# A helical minibinder against a Vanrija BAG domain protein

The starting design was a 64-residue minibinder with three helices, set against a BAG domain-containing protein from Vanrija. All structures and binding outcomes here were computed predictions, and none was measured experimentally.

Target sequence, possibly one domain of the protein: MPAPILSSQFLTLEVVETALKGVSEPSERVKLLSAKVHLLQEAAAAAARPPPATPTTTSDTSAPPRPPRPSPVPLLAARADLADAYLLLTPPDLHAAEAECLAAQAECRRLLKRQGDEGWRPDVGAIRERVLALLVAIEEGLGRPARAERWRGLMSG

Starting design: PEDPYEAIFRYFLERGITIRRYDAARAEFPDDWREVFDIVLRFVIRAWRRWRRRRRRDFGRRRR

Folding the sequences together gives this model.
Amino acid sequence: MPAPILSSQFLTLEVVETALKGVSEPSERVKLLSAKVHLLQEAAAAAARPPPATPTTTSDTSAPPRPPRPSPVPLLAARADLADAYLLLTPPDLHAAEAECLAAQAECRRLLKRQGDEGWRPDVGAIRERVLALLVAIEEGLGRPARAERWRGLMSG
Amino acid sequence: PEDPYEAIFRYFLERGITIRRYDAARAEFPDDWREVFDIVLRFVIRAWRRWRRRRRRDFGRRRR
Repeated sequence: MPAPILSSQFLTLEVVETALKGVSEPSERVKLLSAKVHLLQEAAAAAARPPPATPTTTSDTSAPPRPPRPSPVPLLAARADLADAYLLLTPPDLHAAEAECLAAQAECRRLLKRQGDEGWRPDVGAIRERVLALLVAIEEGLGRPARAERWRGLMSG
Repeated sequence: PEDPYEAIFRYFLERGITIRRYDAARAEFPDDWREVFDIVLRFVIRAWRRWRRRRRRDFGRRRR
């Protein structure tokens, strides 16, 4: 995706998600899903930034509450959807699909290693299984059956 | 279950986004993002044409 000079005034997440409902062509889905991943990454980065330096230390309770951190599920799902779209191209872009799956798999692993009972954990687990299945297919398409078997061995089912 | 073409058209109308402003913004982006602009523009144009046909039929035929 290009640098963060993209104005979200016209291509917002809402617009991109709505357009995705009406597009079936894989090459157009790749473009819309790439935009969706970019917008979700920007939202996650904005939510993770430290608050501005303010005198809200100790007893100041007038400061507005911090917004809750966004769920990791939409970004992970979007990466998996993008990988699917890459695999449906003619010819399939196996390396781009692999890159998206590896990024999603690594993040799923990181999130699930943390202890907790966050409500998103089952959804992240389901995305992990989906992404591992995609990696199996990708490694088979790249002629790497030993790698495909290693990914398959990490799946729960 | 809103039609995606109608939804994006309404989004533009509510925000005062004209096709001229949209095309000007598109011109500032790299090619891969311009293609995203173009996909979205197709939704707006298709919905606009349908909306225009409905208004012409309603005002020109039945309602006075």

Binder helix 1 laid P4, I8 and Y11 along the target helix spanning E14 to K21. Binder I17, Y22 and A25 gathered around F10 in a target loop, while binder F29 met target I5 and L6. Helix 3 supplied a hydrophobic face of W33, V36, F37, I39, V40 and F43, edged by salt bridges from E35 to target K31 and from R42 to target E28.

## The periphery and the target helix around T18

Trial 1 swapped E to R at position 28, D to V at position 32 and R to E at position 50. Against the starting design, predicted binding was better, and this became the current lead. None of these positions touched the target steadily, before or after, so direct contacts did not explain the gain. Nearby, binder W33 traded target L11 for S34.

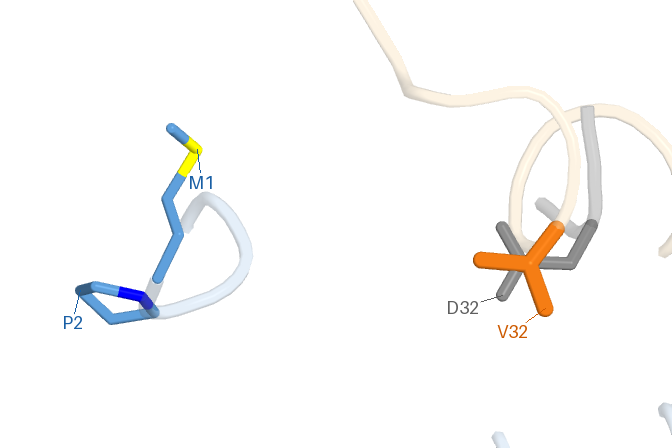
D to V at position 32, with the old side chain gray, the new one orange and target M1 and P2 blue. Only one of the repeated predictions is pictured each time, with dashes for its possible hydrogen bonds; the text counts only contacts that most of the models share.

Trial 2 put A to Q at position 7, F to Y at position 12 and F to L at position 43 into the current lead. Predicted binding hardly changed, and the swaps were dropped. Q7 reached target T18 and Y12 hydrogen-bonded to the backbone of target F10, but the smaller L43 lost target G22. Gains and losses may have cancelled.

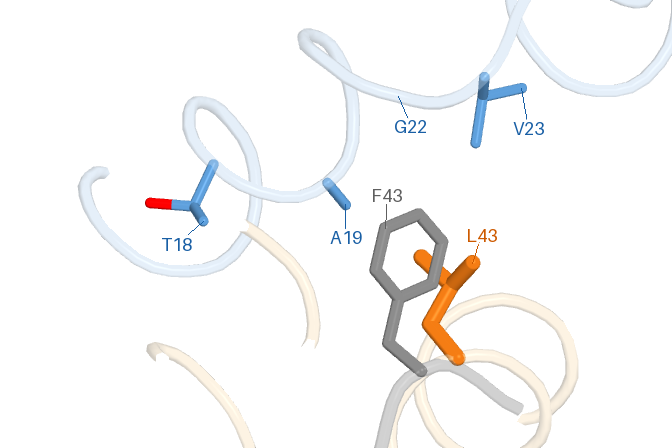
F to L at position 43, with target T18, A19, G22 and V23.

Trial 3 made D to T at position 3 and I to V at position 8: a better predicted binder, and the new current lead. Position 3 had no steady contact either way. I8 had rested on target T18 and A19, whereas V8 kept only T18. A smaller side chain may have let helix 1 settle more comfortably, though neither swap was tested alone. In this design, binder Y5 and Y11 hydrogen-bonded to the target backbone at G22 and Q9, respectively.

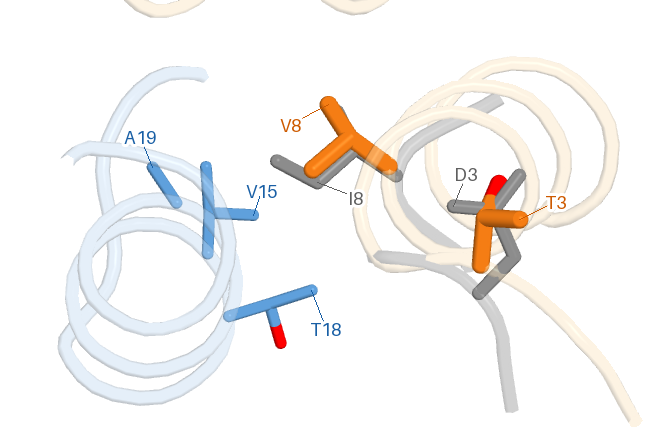
I to V at position 8 and D to T at position 3, with target V15, T18 and A19.

## Helix 1 and the middle of helix 3

Trial 4 combined Y to L at position 11, R to E at position 21 and F to L at position 37. The variant was expected to bind worse. Leucine at 11 still lay against target E14 and V15 but had no hydroxyl for the Q9 backbone. E21 and L37 kept their partners, target F10 and L11, while binder Y5 lost its hydrogen bond, suggesting that helix 1 had shifted.

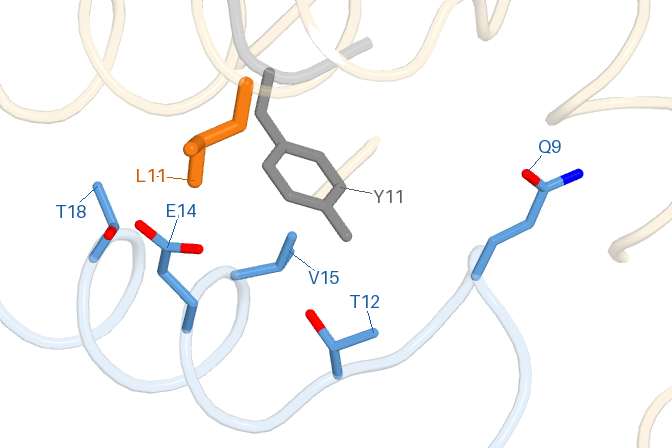
Y to L at position 11, with target Q9, E14 and V15.

Trial 5 swapped P to A at position 4, E to N at position 35 and R to M at position 42. Per the model, affinity fell. Proline had covered target T18, K21 and G22, while alanine reached only K21. The neutral N35 and M42 also gave up the salt bridges to target K31 and E28, so either packing or charge could have been responsible.

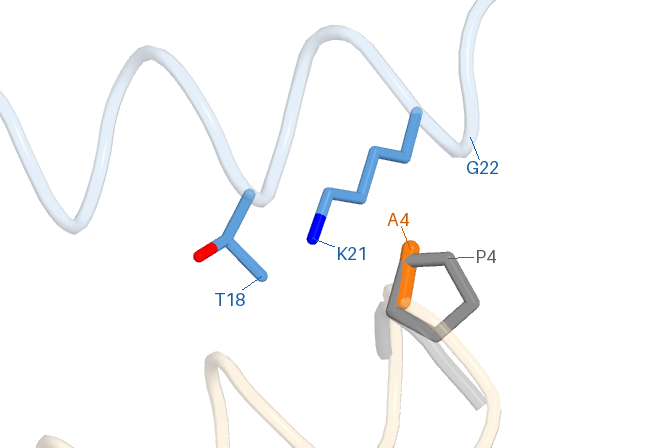
P to A at position 4, with target T18, K21 and G22.

Trial 6 carried P to A at position 4, Y to L at position 11 and V to A at position 36. Against the current lead, its computed binding was far worse. A4 again held only target K21, and position 11 lost its hydrogen bond. V36 had nestled among target L11, K31 and A35, which alanine merely grazed, probably leaving a gap.

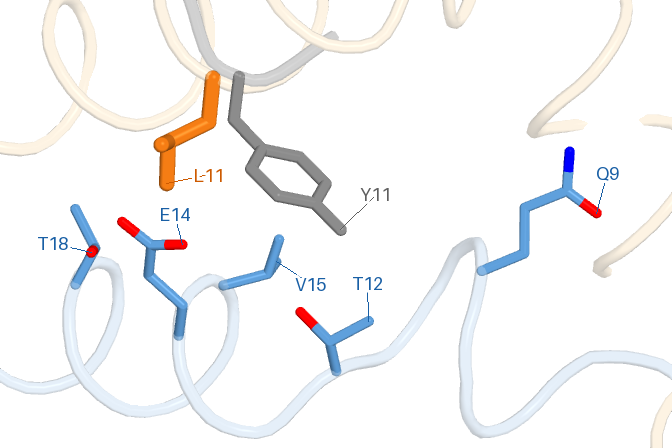
Y to L at position 11, beside target Q9, T12, E14 and V15.

Trial 7 introduced Y to L at position 11 and F to L at position 37, which severely impaired predicted binding. Both helix 1 hydrogen bonds to the target backbone disappeared. L37 added target F10, and binder R15 found target T12 and E14, evidently without compensating. The contacts did not explain why trial 4, which also had E21, suffered less.

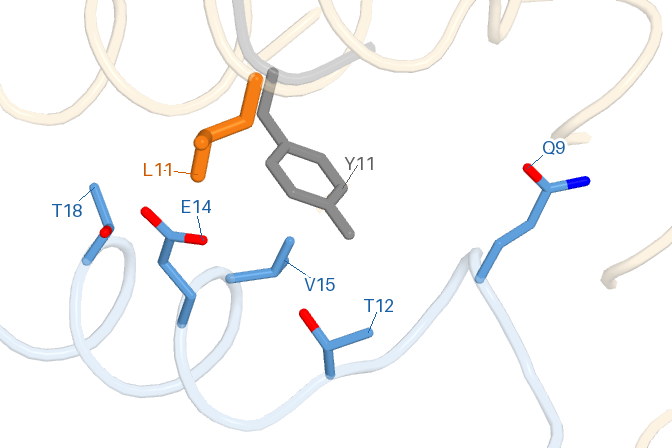
Y to L at position 11, among target Q9, E14, V15 and T18.

Trial 8 made Y to W at position 11 and I to Q at position 17: a worse binder in the model. Tryptophan retained target E14 and V15 but not the bond to Q9, so an aromatic ring alone may not suffice. Q17 still touched target F10, although a polar amide is presumably a poorer partner for that ring than isoleucine.

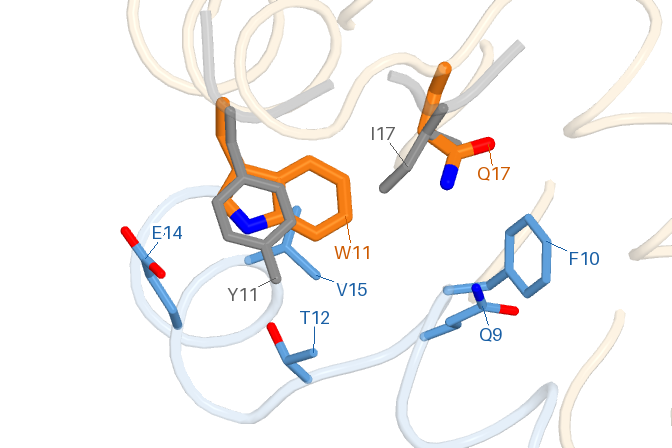
Y to W at position 11 and I to Q at position 17, with target Q9, F10, E14 and V15.

## Around target F10, G22 and K31

Trial 9 combined P to M at position 4, R to P at position 21 and Y to H at position 22. It was expected to bind far worse. The binder could not be placed reliably, leaving its new contacts unknown. R21 and Y22 had both leaned on target F10, and a proline may have distorted helix 2 there.

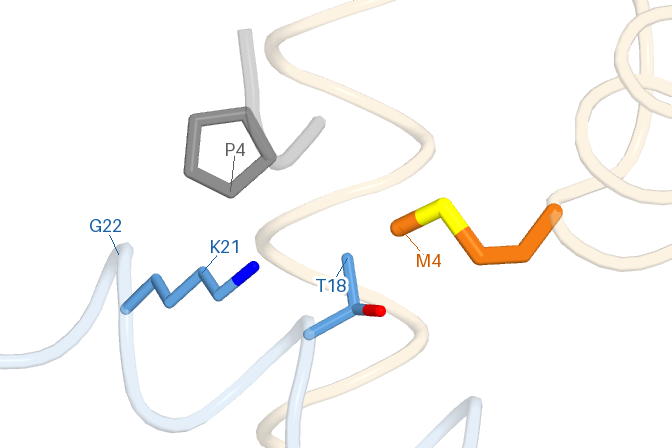
P to M at position 4, overlaid on the earlier design's pose, with target T18, K21 and G22.

Trial 10 paired P to A at position 4 with V to A at position 36. Modelled affinity dropped steeply, and no dependable binding arrangement emerged. Both swaps trimmed nonpolar side chains, one beside target T18 and G22, the other beside target L11 and A35. A loss like that of trial 6 therefore did not require changing Y11.

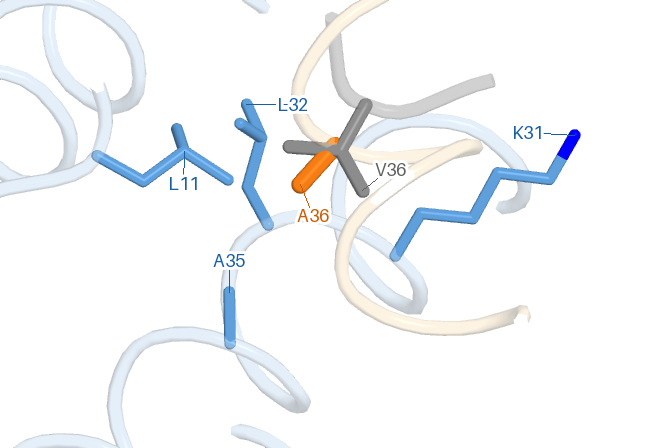
V to A at position 36, with target L11, K31, L32 and A35.

Trial 11 swapped R to E at position 21 and F to L at position 43. Its predicted binding was far below the current lead's. E21 only brushed target F10, where arginine had packed, and L43 again lost target G22. L43 had been tolerated in trial 2, so its cost may depend on the surrounding sequence, or E21 may have mattered more here.

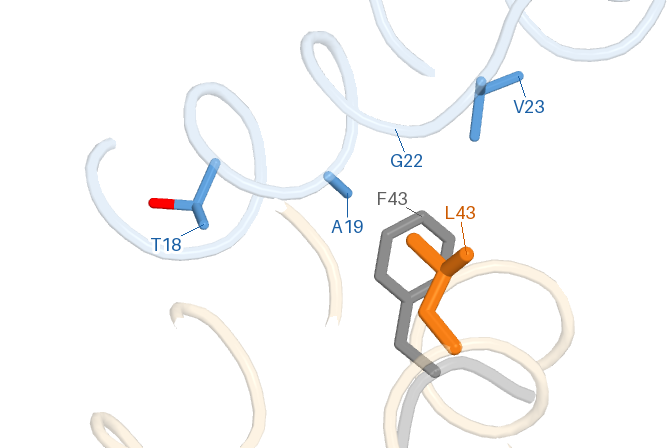
F to L at position 43, beside target A19, G22 and V23.

Trial 12 brought in Y to W at position 11, E to M at position 35 and R to V at position 42, greatly weakening predicted binding. The complex was too uncertain to interpret. The swaps did remove the hydroxyl that had met target Q9 and the charges that had paired with target K31 and E28, plausibly a cumulative loss.

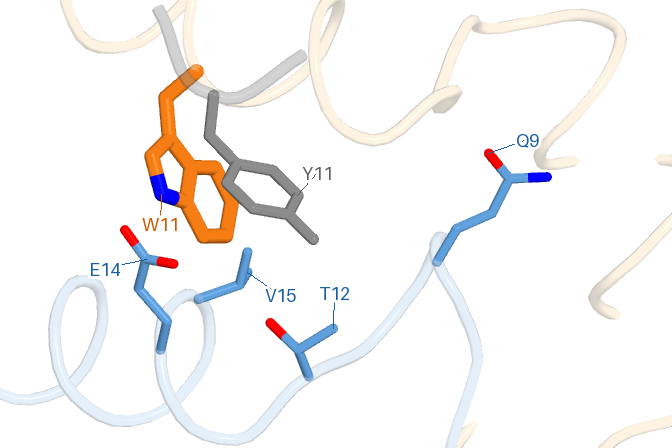
Y to W at position 11, overlaid on the earlier design's pose, with target Q9, E14 and V15.

Trial 13 made V to A at position 8, E to L at position 35 and F to L at position 37: a far worse predicted binder. The original residues had met target T18, K31 and L11, respectively, but their replacements could not be located with confidence. Thinner packing and a missing salt bridge were possible causes.

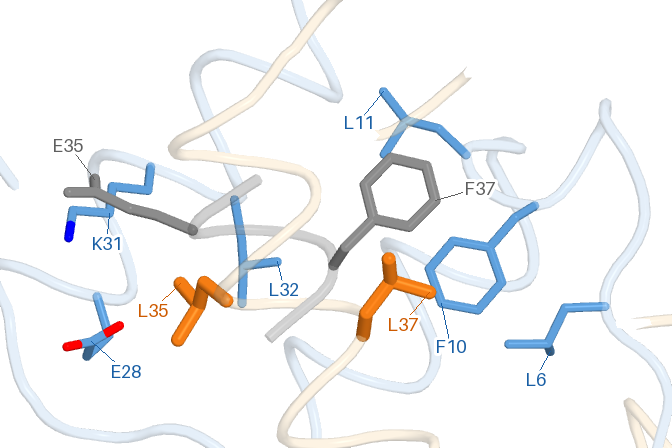
E to L at position 35 and F to L at position 37, with target L11 and K31.

Trial 14 combined Y to F at position 5, A to D at position 7 and I to L at position 17. It was expected to bind much more weakly. Lacking a hydroxyl, F5 rested against target A19 and G22 without the backbone bond. D7, like alanine, scarcely reached target T18, and L17 kept target F10 while adding Q9. Binder Y11 also lost its hydrogen bond, suggesting that extra packing could not replace these polar anchors.

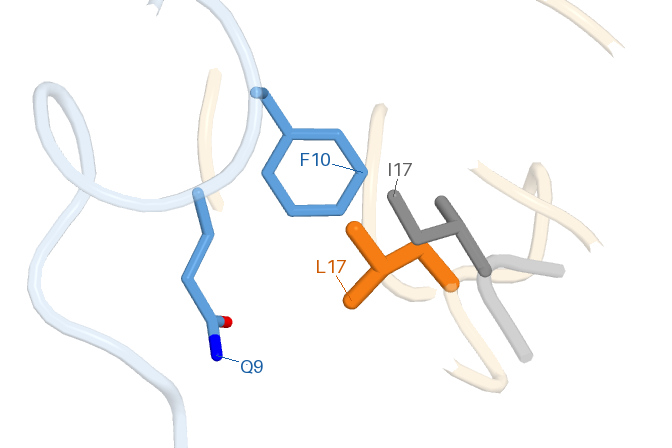
I to L at position 17, with target Q9 and F10.

## The face of helix 3 and the target loop

Trial 15 swapped P to A at position 4, W to L at position 33 and F to L at position 37. Per the model, affinity fell sharply. The broad W33 ring had spanned target L6, S34, A35 and H38, whereas leucine reached only L6 and A35. L37 kept target L11, but A4 again lost target T18 and G22, so the damage may have been shared.

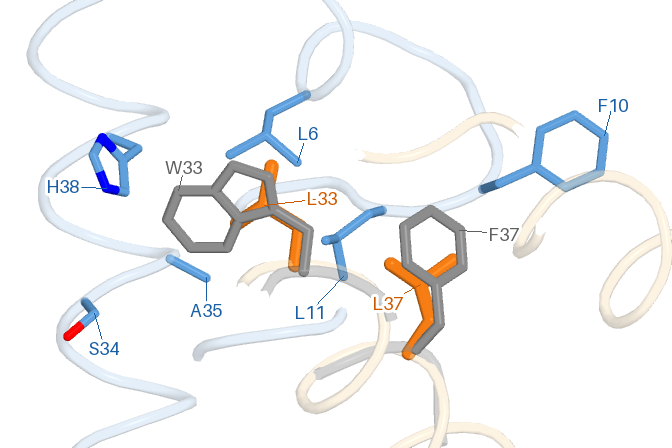
W to L at position 33 and F to L at position 37, with target L6, L11, A35 and H38.

Trial 16 carried A to Q at position 7 and V to A at position 44. Computed binding was about equivalent, and the current lead stayed. Q7 again settled against target T18 without evident benefit, and position 44 had no steady target contact with either side chain.

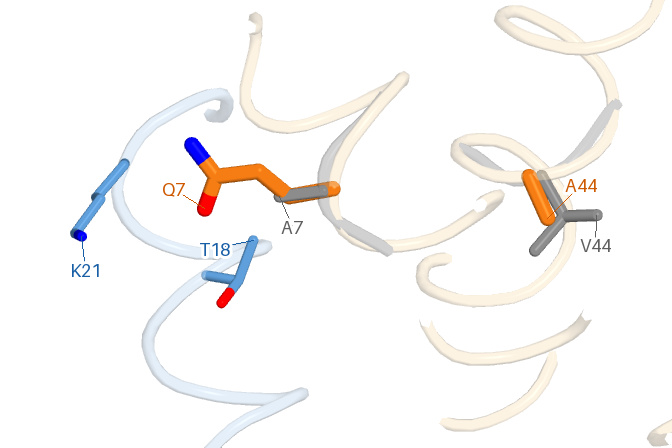
A to Q at position 7 and V to A at position 44, with target T18 and K21.

Trial 17 introduced I to T at position 17, R to Q at position 21 and Y to H at position 22, which strongly impaired predicted binding. T17 and Q21 still met target F10, but H22 hardly did. Smaller, polar side chains probably enclosed that phenyl ring less well.

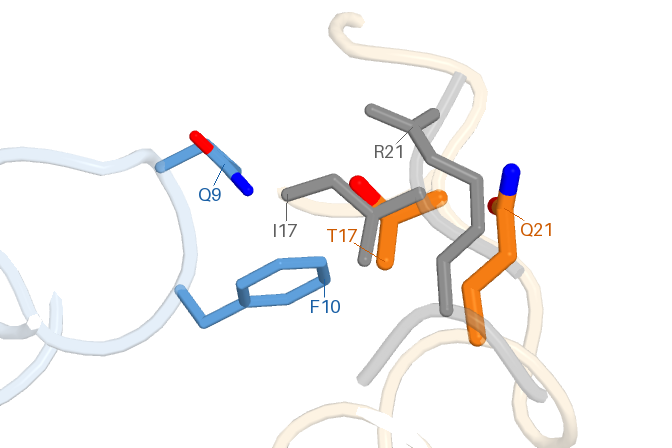
I to T at position 17 and R to Q at position 21, with target Q9 and F10.

Trial 18 made F to Y at position 12 and V to A at position 36: a much poorer binder in the model. Y12 bonded to the backbone of target F10, as in trial 2, while A36 kept target L11 but lost K31 and A35. Every variant with A36 fared far worse, making it the likelier cause, though it was never tested alone.

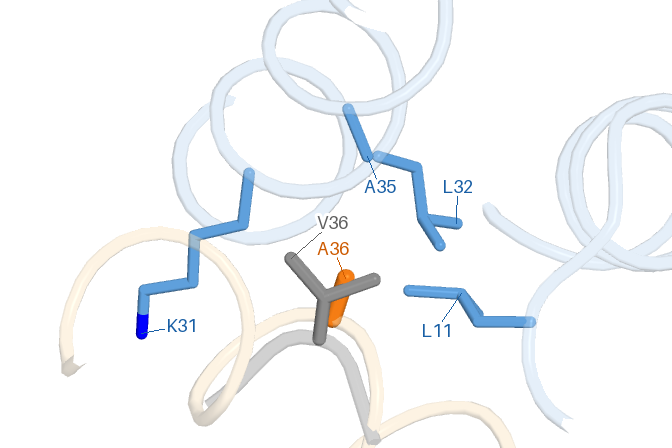
V to A at position 36, among target L11, K31, L32 and A35.

Trial 19 paired Y to L at position 11 with W to L at position 33. The variant was expected to bind far worse. L33 made no steady contact with the target patch that tryptophan had covered, and the bonds to the target backbone at Q9 and G22 vanished. Helices 1 and 3 appeared to have loosened together.

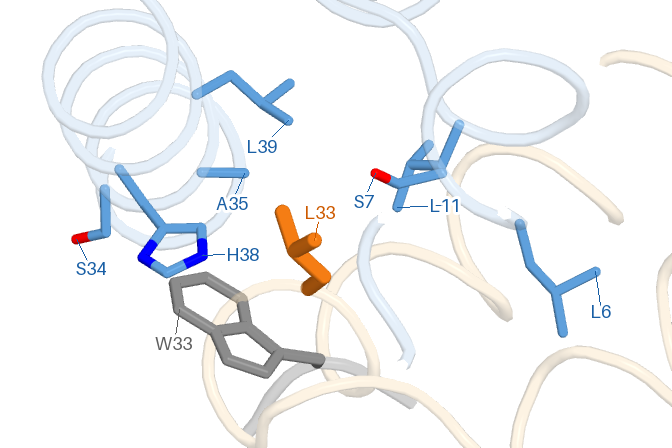
W to L at position 33, with target L6, S34, A35 and H38.

## The whole interface

The best design overall came from trial 3 and was predicted to bind better than the start. It carried T3, V8, R28, V32 and E50.

Final design: PETPYEAVFRYFLERGITIRRYDAARARFPDVWREVFDIVLRFVIRAWREWRRRRRRDFGRRRR

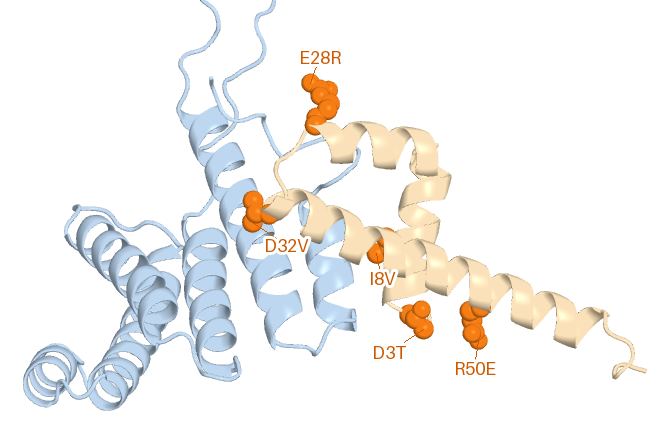
The final complex, with the target pale blue, the binder pale orange and side chains that differ from the start as orange spheres.

Because swaps always came in groups, the needs of single positions remain inferences. On binder helix 1, the predictions favor proline at 4, a compact valine at 8, and tyrosines at 5 and 11 whose hydroxyls reach the target backbone. Around target F10, they favor ample nonpolar surface, supplied by binder I17, Y22, A25 and the long side chain of R21.

On helix 3, they favor a broad aromatic at 33, valine's bulk at 36 and, less certainly, phenylalanines at 37 and 43. An acid at 35 and a base at 42 complement target K31 and E28. The predictions argue against shrinking this hydrophobic face, removing those charges or the tyrosine hydroxyls, or surrounding target F10 with small polar residues. They favor keeping these anchors and making modest changes at the periphery, since added contacts alone did not ensure better predicted binding.